Student: What is the target, and where does the binder sit on it?

Tutor: It is ubiquitin-related modifier 1 from Encephalitozoon cuniculi. The site is a hydrophobic patch of strands, bordered by loops and a short helix bearing charged side chains. All the structures and binding effects we discuss are computed, not measured.

Student: Here is the target sequence: MKFRFNGASNVELNNREIELTREEVEGSSIATVGDALRYLFGKYAETRDSFFDHHGELVHGTICIINKMDWEILEKERSPVKHGDHIVLISTIHGG

And here is the starting design, a 73-residue minibinder: SILQQMTVEQLLILIVQTLAAARDRGDKGVVDATYRELQAMIDEATAKRPAEEKRVLMLFLDSLLKRFRGEIQ

Structure prediction before any mutation:
């Protein structure tokens, strides 16, 4: 499972790719986008300032793309995921 | 064309960035004009691709328009 980022206030994050192994995904029982985002929030603190509130929820103005689809078209946090999926988070609050 | 060489992911990011910039100008007319420009961009970018890629990009653009247009007073 791969995460990519755009529009982050931390410029270094914007072209970084965070990859979860199959073992991490299955071992942490990651089954939905919500599970994946909680794992990201917990393990990768560098993502928090740009994408998450204090409760670990995506801040308003964040676009979540799952395998080329806007999560809003799917089931948002409940959308199913697997270890081979690609998630892109785009912050739109900082004007790009 | 350069657009025809971009991946679907690159096109999705470009769509978000472009429409967000239009939203930030606070004018629904600018957003609507930008939406039409992005439709034309998608048509050009996908001219030699399977029709499914155009449908994915157009569905995404339409969803994003509804969200961003609603954020303008």
């Amino acid at each position: 499972m791969k995460f990519r980022f755009n529009g982050a206030s931390n410029v270094e994050l914007n072209n970084r790719e965070i990859e979860l192994t199959r073992e991490e995904v299955e071992g942490s029982s990651i089954a939905t986008v919500g599970d994946a985002l909680r794992y990201l929030f917990g393990k990768y603190a560098e993502t928090r300032d740009s994408f998450f509130d204090h409760h670990g929820e995506l801040v308003h103005g964040t676009i979540c793309i799952i395998n080329k689809m806007d999560w809003e078209i799917l089931e948002k946090e409940r959308s199913p995921v697997k270890h081979g999926d690609h998630i892109v988070l785009i912050s739109t609050i900082h004007g790009g | 064309s350069i657009l025809q060489q971009m991946t679907v992911e690159q096109l999705l990011i470009l769509i978000v960035q472009t429409l967000a910039a239009a939203r930030d100008r606070g004018d629904k007319g600018v957003v609507d004009a930008t939406y039409r420009e992005l439709q034309a961009m998608i048509d050009e970018a996908t001219a030699k691709r399977p029709a499914e890629e155009k449908r994915v990009l157009m569905l995404f653009l339409d969803s994003l328009l509804k969200r961003f247009r609603g954020e303008i007073q």

How do they fit together?

Tutor: The binder's first helix runs across target Arg4, Asn6, Ile90 and Thr92, while its third meets target Asp70, Glu72 and Ile73. Both cover target Ile63 and Ile65. Every mutation is in the binder, and each mutant is compared with the reference, the best design so far.

Student: Does V8K+F60Y improve, impair or maintain binding?

Tutor: It is predicted to maintain it. Binder Lys8 keeps valine's contact with target Lys68 and adds a hydrogen bond to its backbone. Binder Tyr60 bonds to the backbone of target Lys68, Met69 and Asp70, but gives up phenylalanine's packing on Ile65. Gains and losses may cancel, and the start remains the reference.

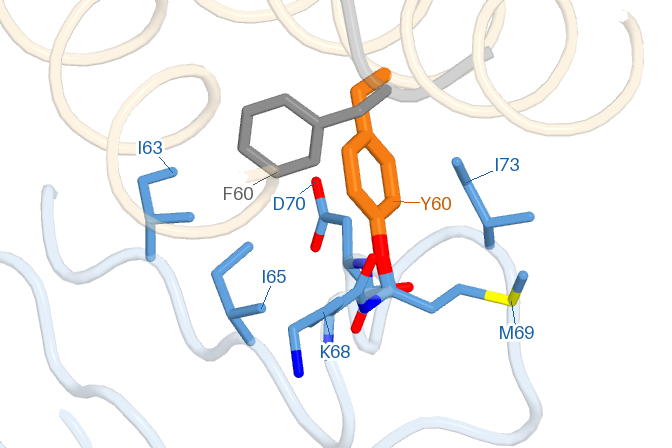
F60Y, with the old side chain gray, the new one orange, and target residues including Ile65, Lys68, Met69 and Asp70 blue. Dashes in these pictures mark polar contacts in a single prediction; a bond that most other predictions lack is treated as absent in the text.

Student: What is the verdict on L12D: tighter, looser or the same?

Tutor: About the same, as modelled. Binder Leu12 touches target Ile65 and Lys68, whereas aspartate keeps only Ile65. New hydrogen bonds elsewhere, including one from binder Glu71 to target His60, may compensate.

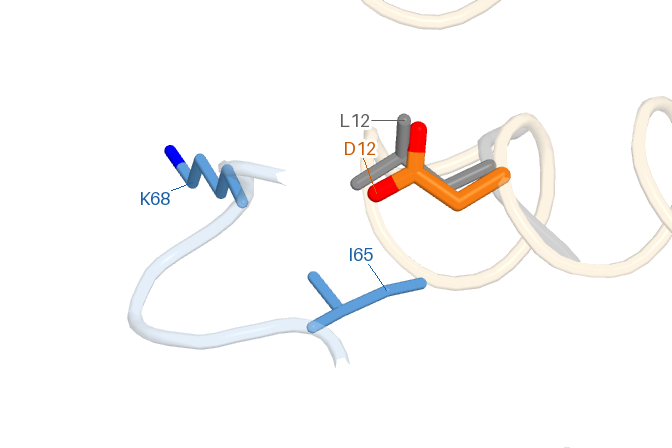
L12D beside target Ile65 and Lys68.

Student: Where does S63L+R67Y land relative to the reference?

Tutor: Far below it in predicted binding. Binder Leu63 still touches target Ile73 but cannot make serine's hydrogen bond to Asp70. Binder Tyr67 rests on target Ile63, and arginine's salt bridges to target Asp70 and Glu72 are gone. Leaving these acids without partners probably hurts, though neither mutation is tested alone.

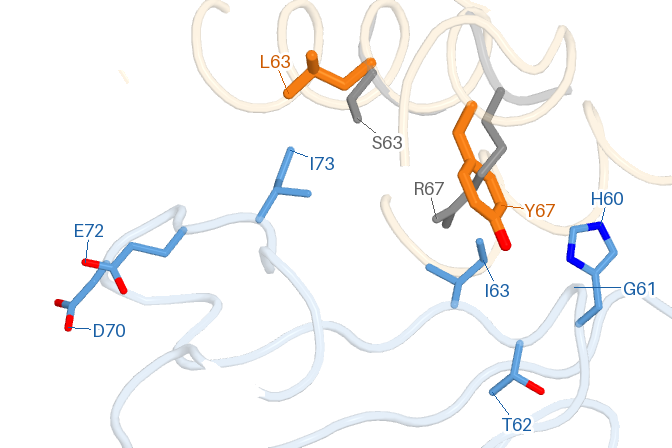
S63L+R67Y near target Ile63, Asp70, Glu72 and Ile73.

Student: What affinity change is expected for L59N+R69L?

Tutor: None to speak of is expected. Binder Asn59 only grazes target Ile73, where leucine packs, and binder position 69 has no lasting contact either way. Some polar links to target Asp70 and Glu72 also go, so the contacts don't explain this tolerance.

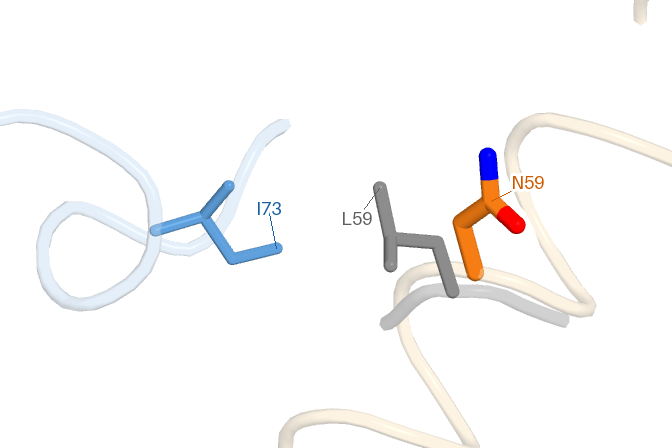
L59N beside target Ile73.

Student: Is binding up, down or flat after I13L?

Tutor: Down, in the prediction. Leucine keeps isoleucine's contact with target Asn6 and adds Ile90, but binder Glu9 leaves target Val88 and binder Val16 leaves target Ile63. The different branching may disturb how the helix sits.

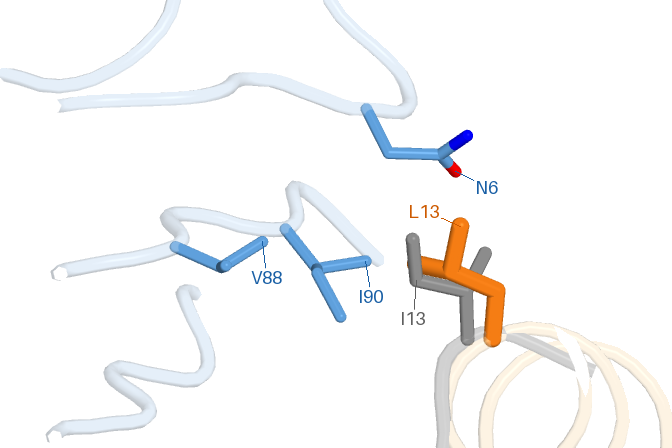
I13L among target Asn6, Val88 and Ile90.

Student: Would V8F+V56L improve, impair or maintain binding?

Tutor: It is predicted to improve it, and this mutant becomes the reference. Binder Phe8 lies against target Lys68 as valine does, and binder Leu56 packs on that lysine, which Val56 hardly reaches, although binder Leu12 lets go of it. Larger hydrophobic groups may cover the lysine's hydrocarbon stem better, but the credit belongs to the pair.

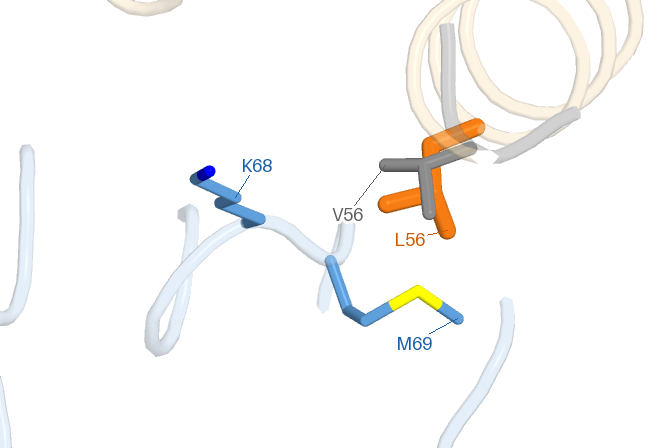
V56L beside target Lys68 and Met69.

Student: Is A20S tighter, looser or the same?

Tutor: Looser, as computed. Binder Ala20 nestles against target Thr92, while serine only skims Thr92 and Gly96. Hydrogen bonds from binder Gln17 to target Asn6 and Ser91 disappear, as does binder Arg23's bond to the target Thr92 side chain. A hydroxyl may fit this snug spot poorly.

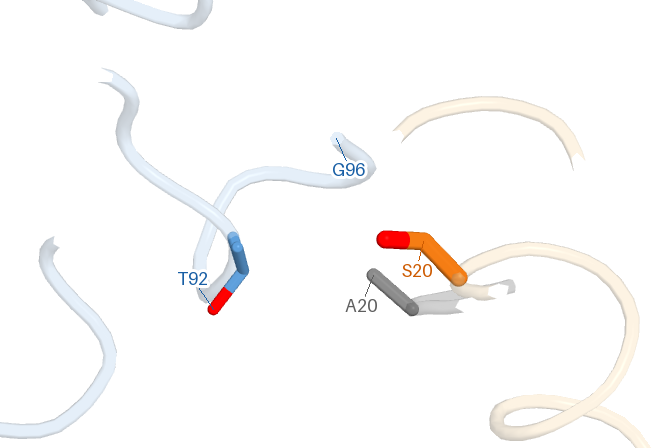
A20S near target Thr92 and Gly96.

Student: Where does L59A stand against the reference?

Tutor: Below it, by prediction. Alanine scarcely reaches target Ile73, which leucine covers, and binder Ser63 loses its hold on target Asp70 and Ile73. Leucine may support this edge of the interface in the present reference.

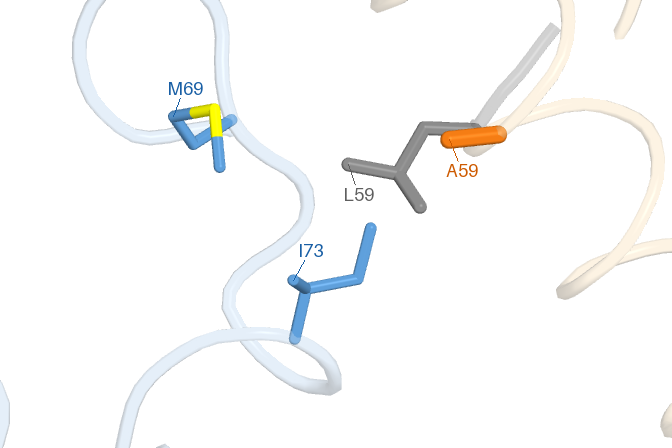
L59A near target Met69 and Ile73.

Student: How is affinity expected to change with E9Y+V16L?

Tutor: A large decrease is expected. Binder Tyr9 keeps target Val88 and bonds to the backbone of target Phe5, but forfeits glutamate's salt bridge to Arg4. Binder Leu16 reaches beyond target Ile63 and Ile90 to Thr92, while binder Ala20 loses that threonine and Gln17 loses hydrogen bonds. Lost charge pairing, crowding or both could be responsible.

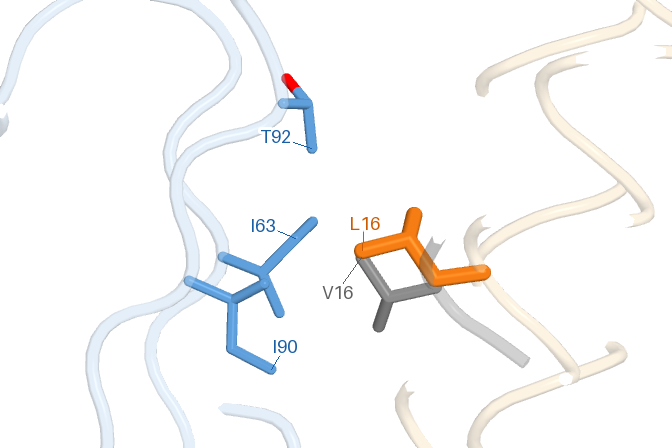
V16L against target Ile63, Ile90 and Thr92.

Student: Up, down or flat after I13Y+D24Q?

Tutor: Predicted binding goes down. Binder Tyr13 adds target Val88 to its contacts with Asn6 and Ile90, and binder Gln24 reaches target Gly96, where aspartate only brushes Thr92. But binder Arg23 loses its bond to the target Thr92 backbone, and binder Leu59 and Ser63 leave target Ile73. The added bulk may unsettle both helices.

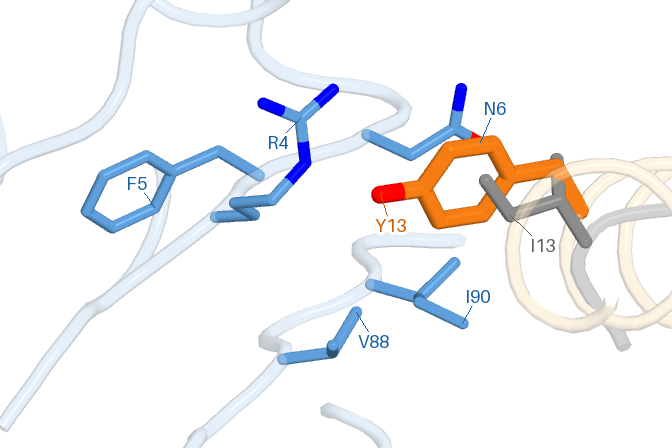
I13Y near target Asn6, Val88 and Ile90.

Student: Does Q10E+L59A improve, impair or maintain binding?

Tutor: It is predicted to impair it. Binder position 10 has no persistent target contact before or after, and Ala59 again gives up most of the packing on target Ile73. That agrees with the result for L59A alone.

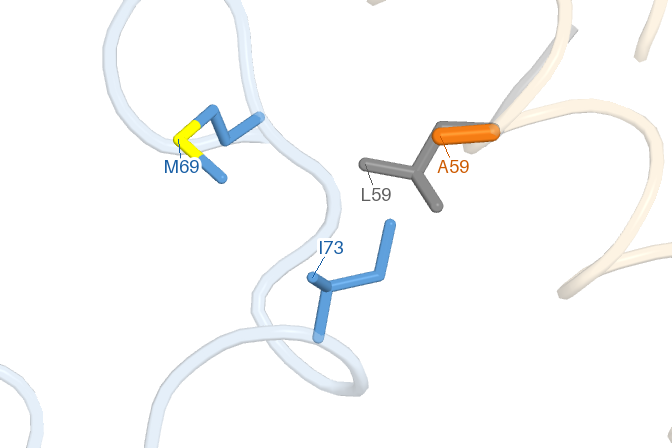
L59A beside target Met69 and Ile73.

Student: And L56I: tighter, looser or the same?

Tutor: Much the same, as modelled. Isoleucine keeps target Lys68 and adds Met69, while binder Leu59 slips off target Ile73. It looks like an even trade, and the reference keeps Leu56.

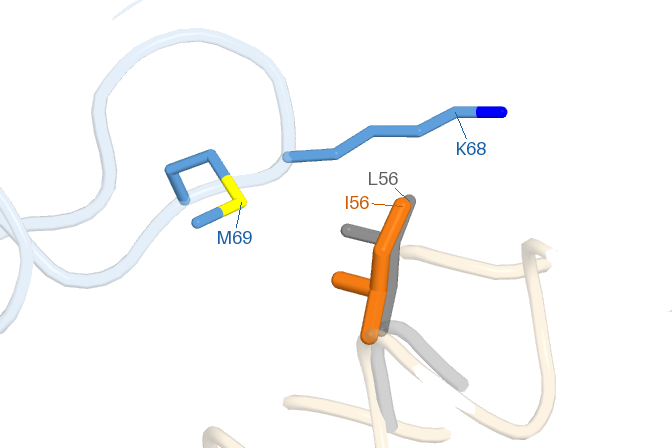
L56I beside target Lys68 and Met69.

Student: Where does R23Q+F68V land?

Tutor: Far below the reference in the prediction. Binder Arg23's hydrogen bonds to target Thr92 vanish, along with binder Phe68's packing on target Ile63. The binder shifts position, both new side chains meet target His94, and binder Val16 and Gln17 lose contacts on the strands. Either original residue, or both, may hold the binder in register.

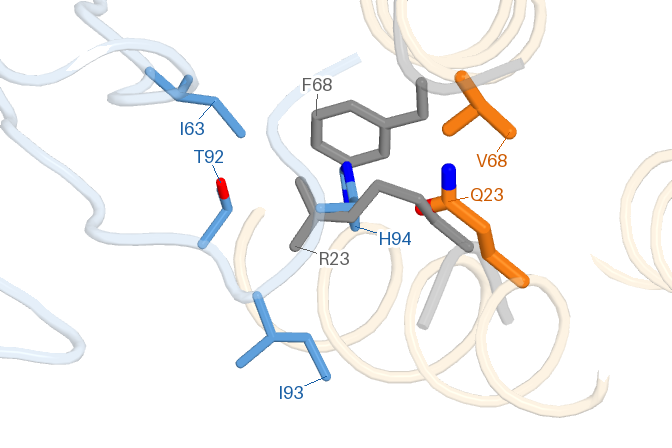
R23Q+F68V near target Ile63, Thr92, Ile93 and His94.

Student: What is the expected affinity change for E71S?

Tutor: Essentially none is predicted. Binder Glu71 hydrogen-bonds to target His60, and serine finds no regular partner. That peripheral bond may be worth little because water competes for it.

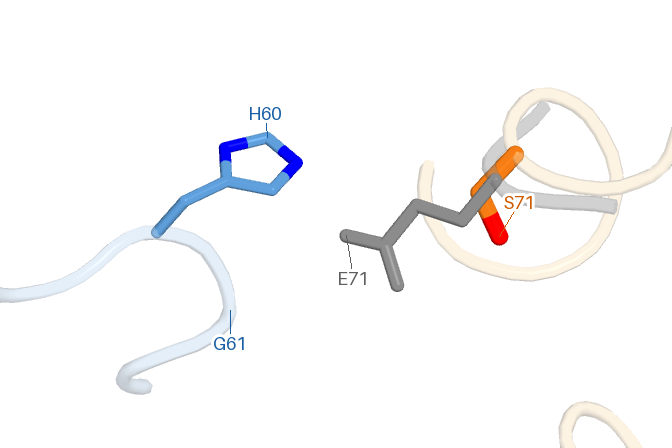
E71S near target His60 and Gly61.

Student: Does binding go up, go down or stay flat with L12Q?

Tutor: Up, as computed, making this the new reference. Binder Gln12 keeps leucine's packing on target Ile65 and adds a hydrogen bond to the target Lys68 backbone, though binder Leu56 loses that lysine. Glutamine seems to suit the boundary between greasy and polar surface: its stem packs while its amide donates a bond, which the shorter, charged aspartate cannot offer.

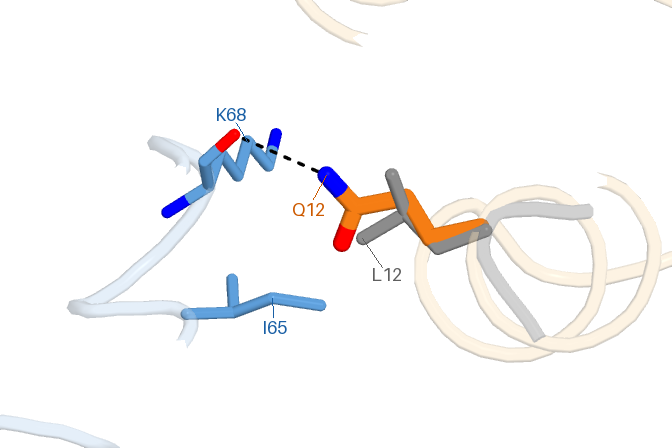
L12Q beside target Ile65 and Lys68.

Student: Would Q12M improve, impair or maintain binding?

Tutor: It is expected to impair it. Methionine packs against target Ile65 and Lys68 but lacks the backbone hydrogen bond. Other contacts change too, including a new salt bridge from binder Glu53 to target Lys68, but the result supports a role for glutamine's amide.

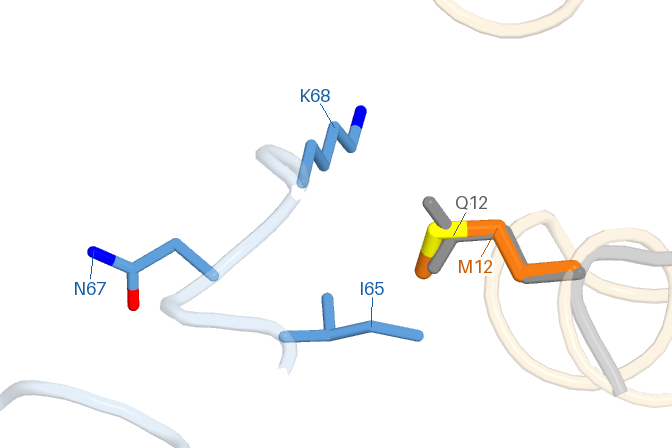
Q12M near target Ile65, Asn67 and Lys68.

Student: What is the verdict on L59Y+F60W?

Tutor: About the same predicted binding. Binder Tyr59 covers target Ile73 as leucine does. Binder Trp60 trades target Ile63 for Ile73 and hydrogen-bonds to target Asp70, while binder Ser63 loses its own bond to that acid. The interactions seem merely redistributed, and neither mutation is kept.

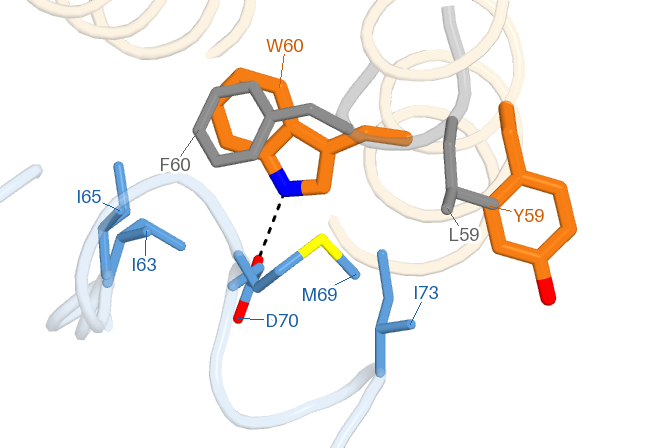
L59Y+F60W among target Ile63, Ile65, Asp70 and Ile73.

Student: Where does V16T fall relative to the reference?

Tutor: Slightly above it in the prediction, so it is carried forward. Threonine has nearly valine's branched shape and touches the same target residues, Ile63 and Ile90. The contacts don't explain the small gain.

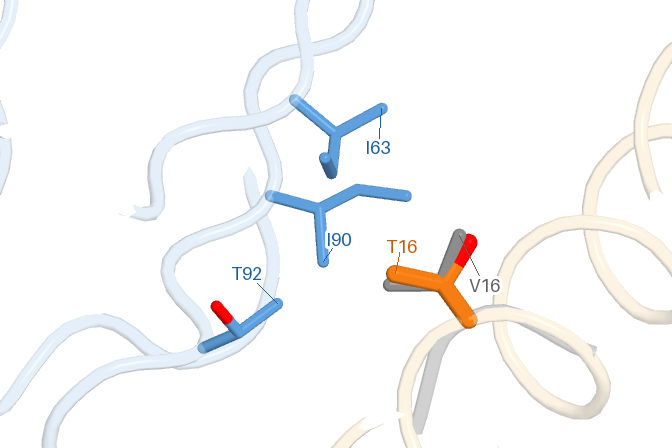
V16T near target Ile63, Ile90 and Thr92.

Student: What affinity change is expected from G26Q+L59A?

Tutor: Hardly any is expected, and the reference stands. Binder position 26, in a loop, has no stable target contact either way. Binder Ala59 loses leucine's packing on target Met69 and only brushes Ile73. The other L59A mutants fare worse, so the changed reference or G26Q may offset the loss, but the contacts don't show how.

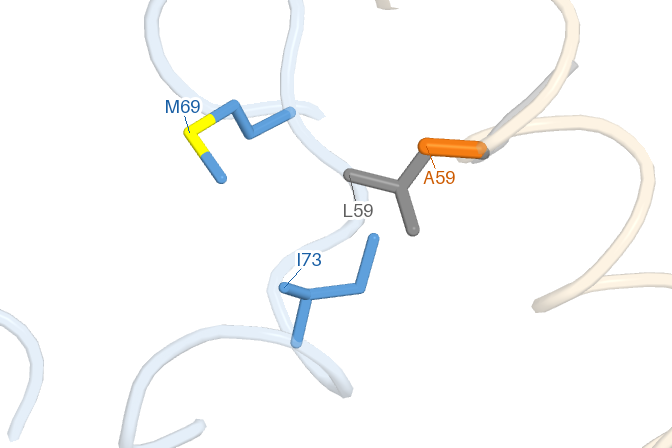
L59A with target Met69 and Ile73.

Student: Which design is best overall?

Tutor: The one carrying V8F+L12Q+V16T+V56L. It is predicted to bind far better than the start, with a confidently modelled interface. Its sequence is: SILQQMTFEQLQILITQTLAAARDRGDKGVVDATYRELQAMIDEATAKRPAEEKRLLMLFLDSLLKRFRGEIQ

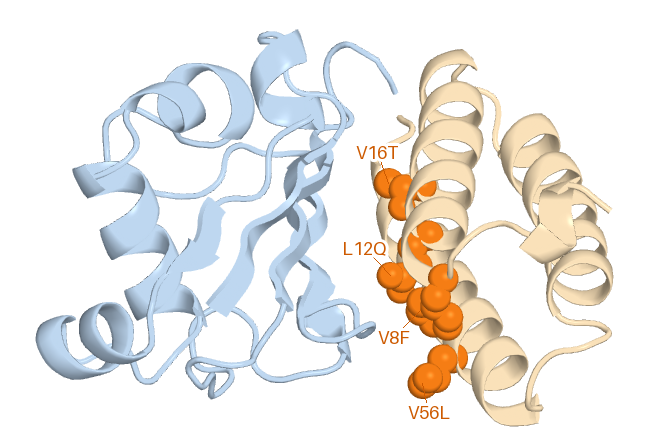
The final complex, with the target pale blue, the binder pale orange and the side chains that differ from the start as orange spheres.

Student: So what does this target want from a binder?

Tutor: The predictions favor a closely fitted hydrophobic centre with specific polar partners around it. In the centre, binder Ile13, Thr16, Phe60, Leu64 and Phe68 cover target Ile63, Ile65 and Ile90. The binder does best with isoleucine at 13, a small branched residue at 16 and alanine at 20, while other aromatics appear tolerated at 60. Near target Lys68, the predictions favor binder Phe8 and Leu56 taken together, plus Gln12, which both packs and hydrogen-bonds.

At the rim, they favor keeping binder Glu9 opposite target Arg4, binder Gln17 by target Asn6 and Ser91, binder Arg23 on target Thr92, and binder Ser63 and Arg67 facing the target's acidic Asp70 and Glu72.

Student: And what should a designer avoid?

Tutor: The largest predicted losses come from mutants that remove rim partners at binder position 9, 23, or 63 and 67, although each involves paired mutations. The predictions also disfavor leucine at 13, serine at 20, methionine in place of Gln12 and, in most settings, alanine at 59. Extra contacts alone are a poor guide, since a new side chain can gain some while its neighbors lose theirs.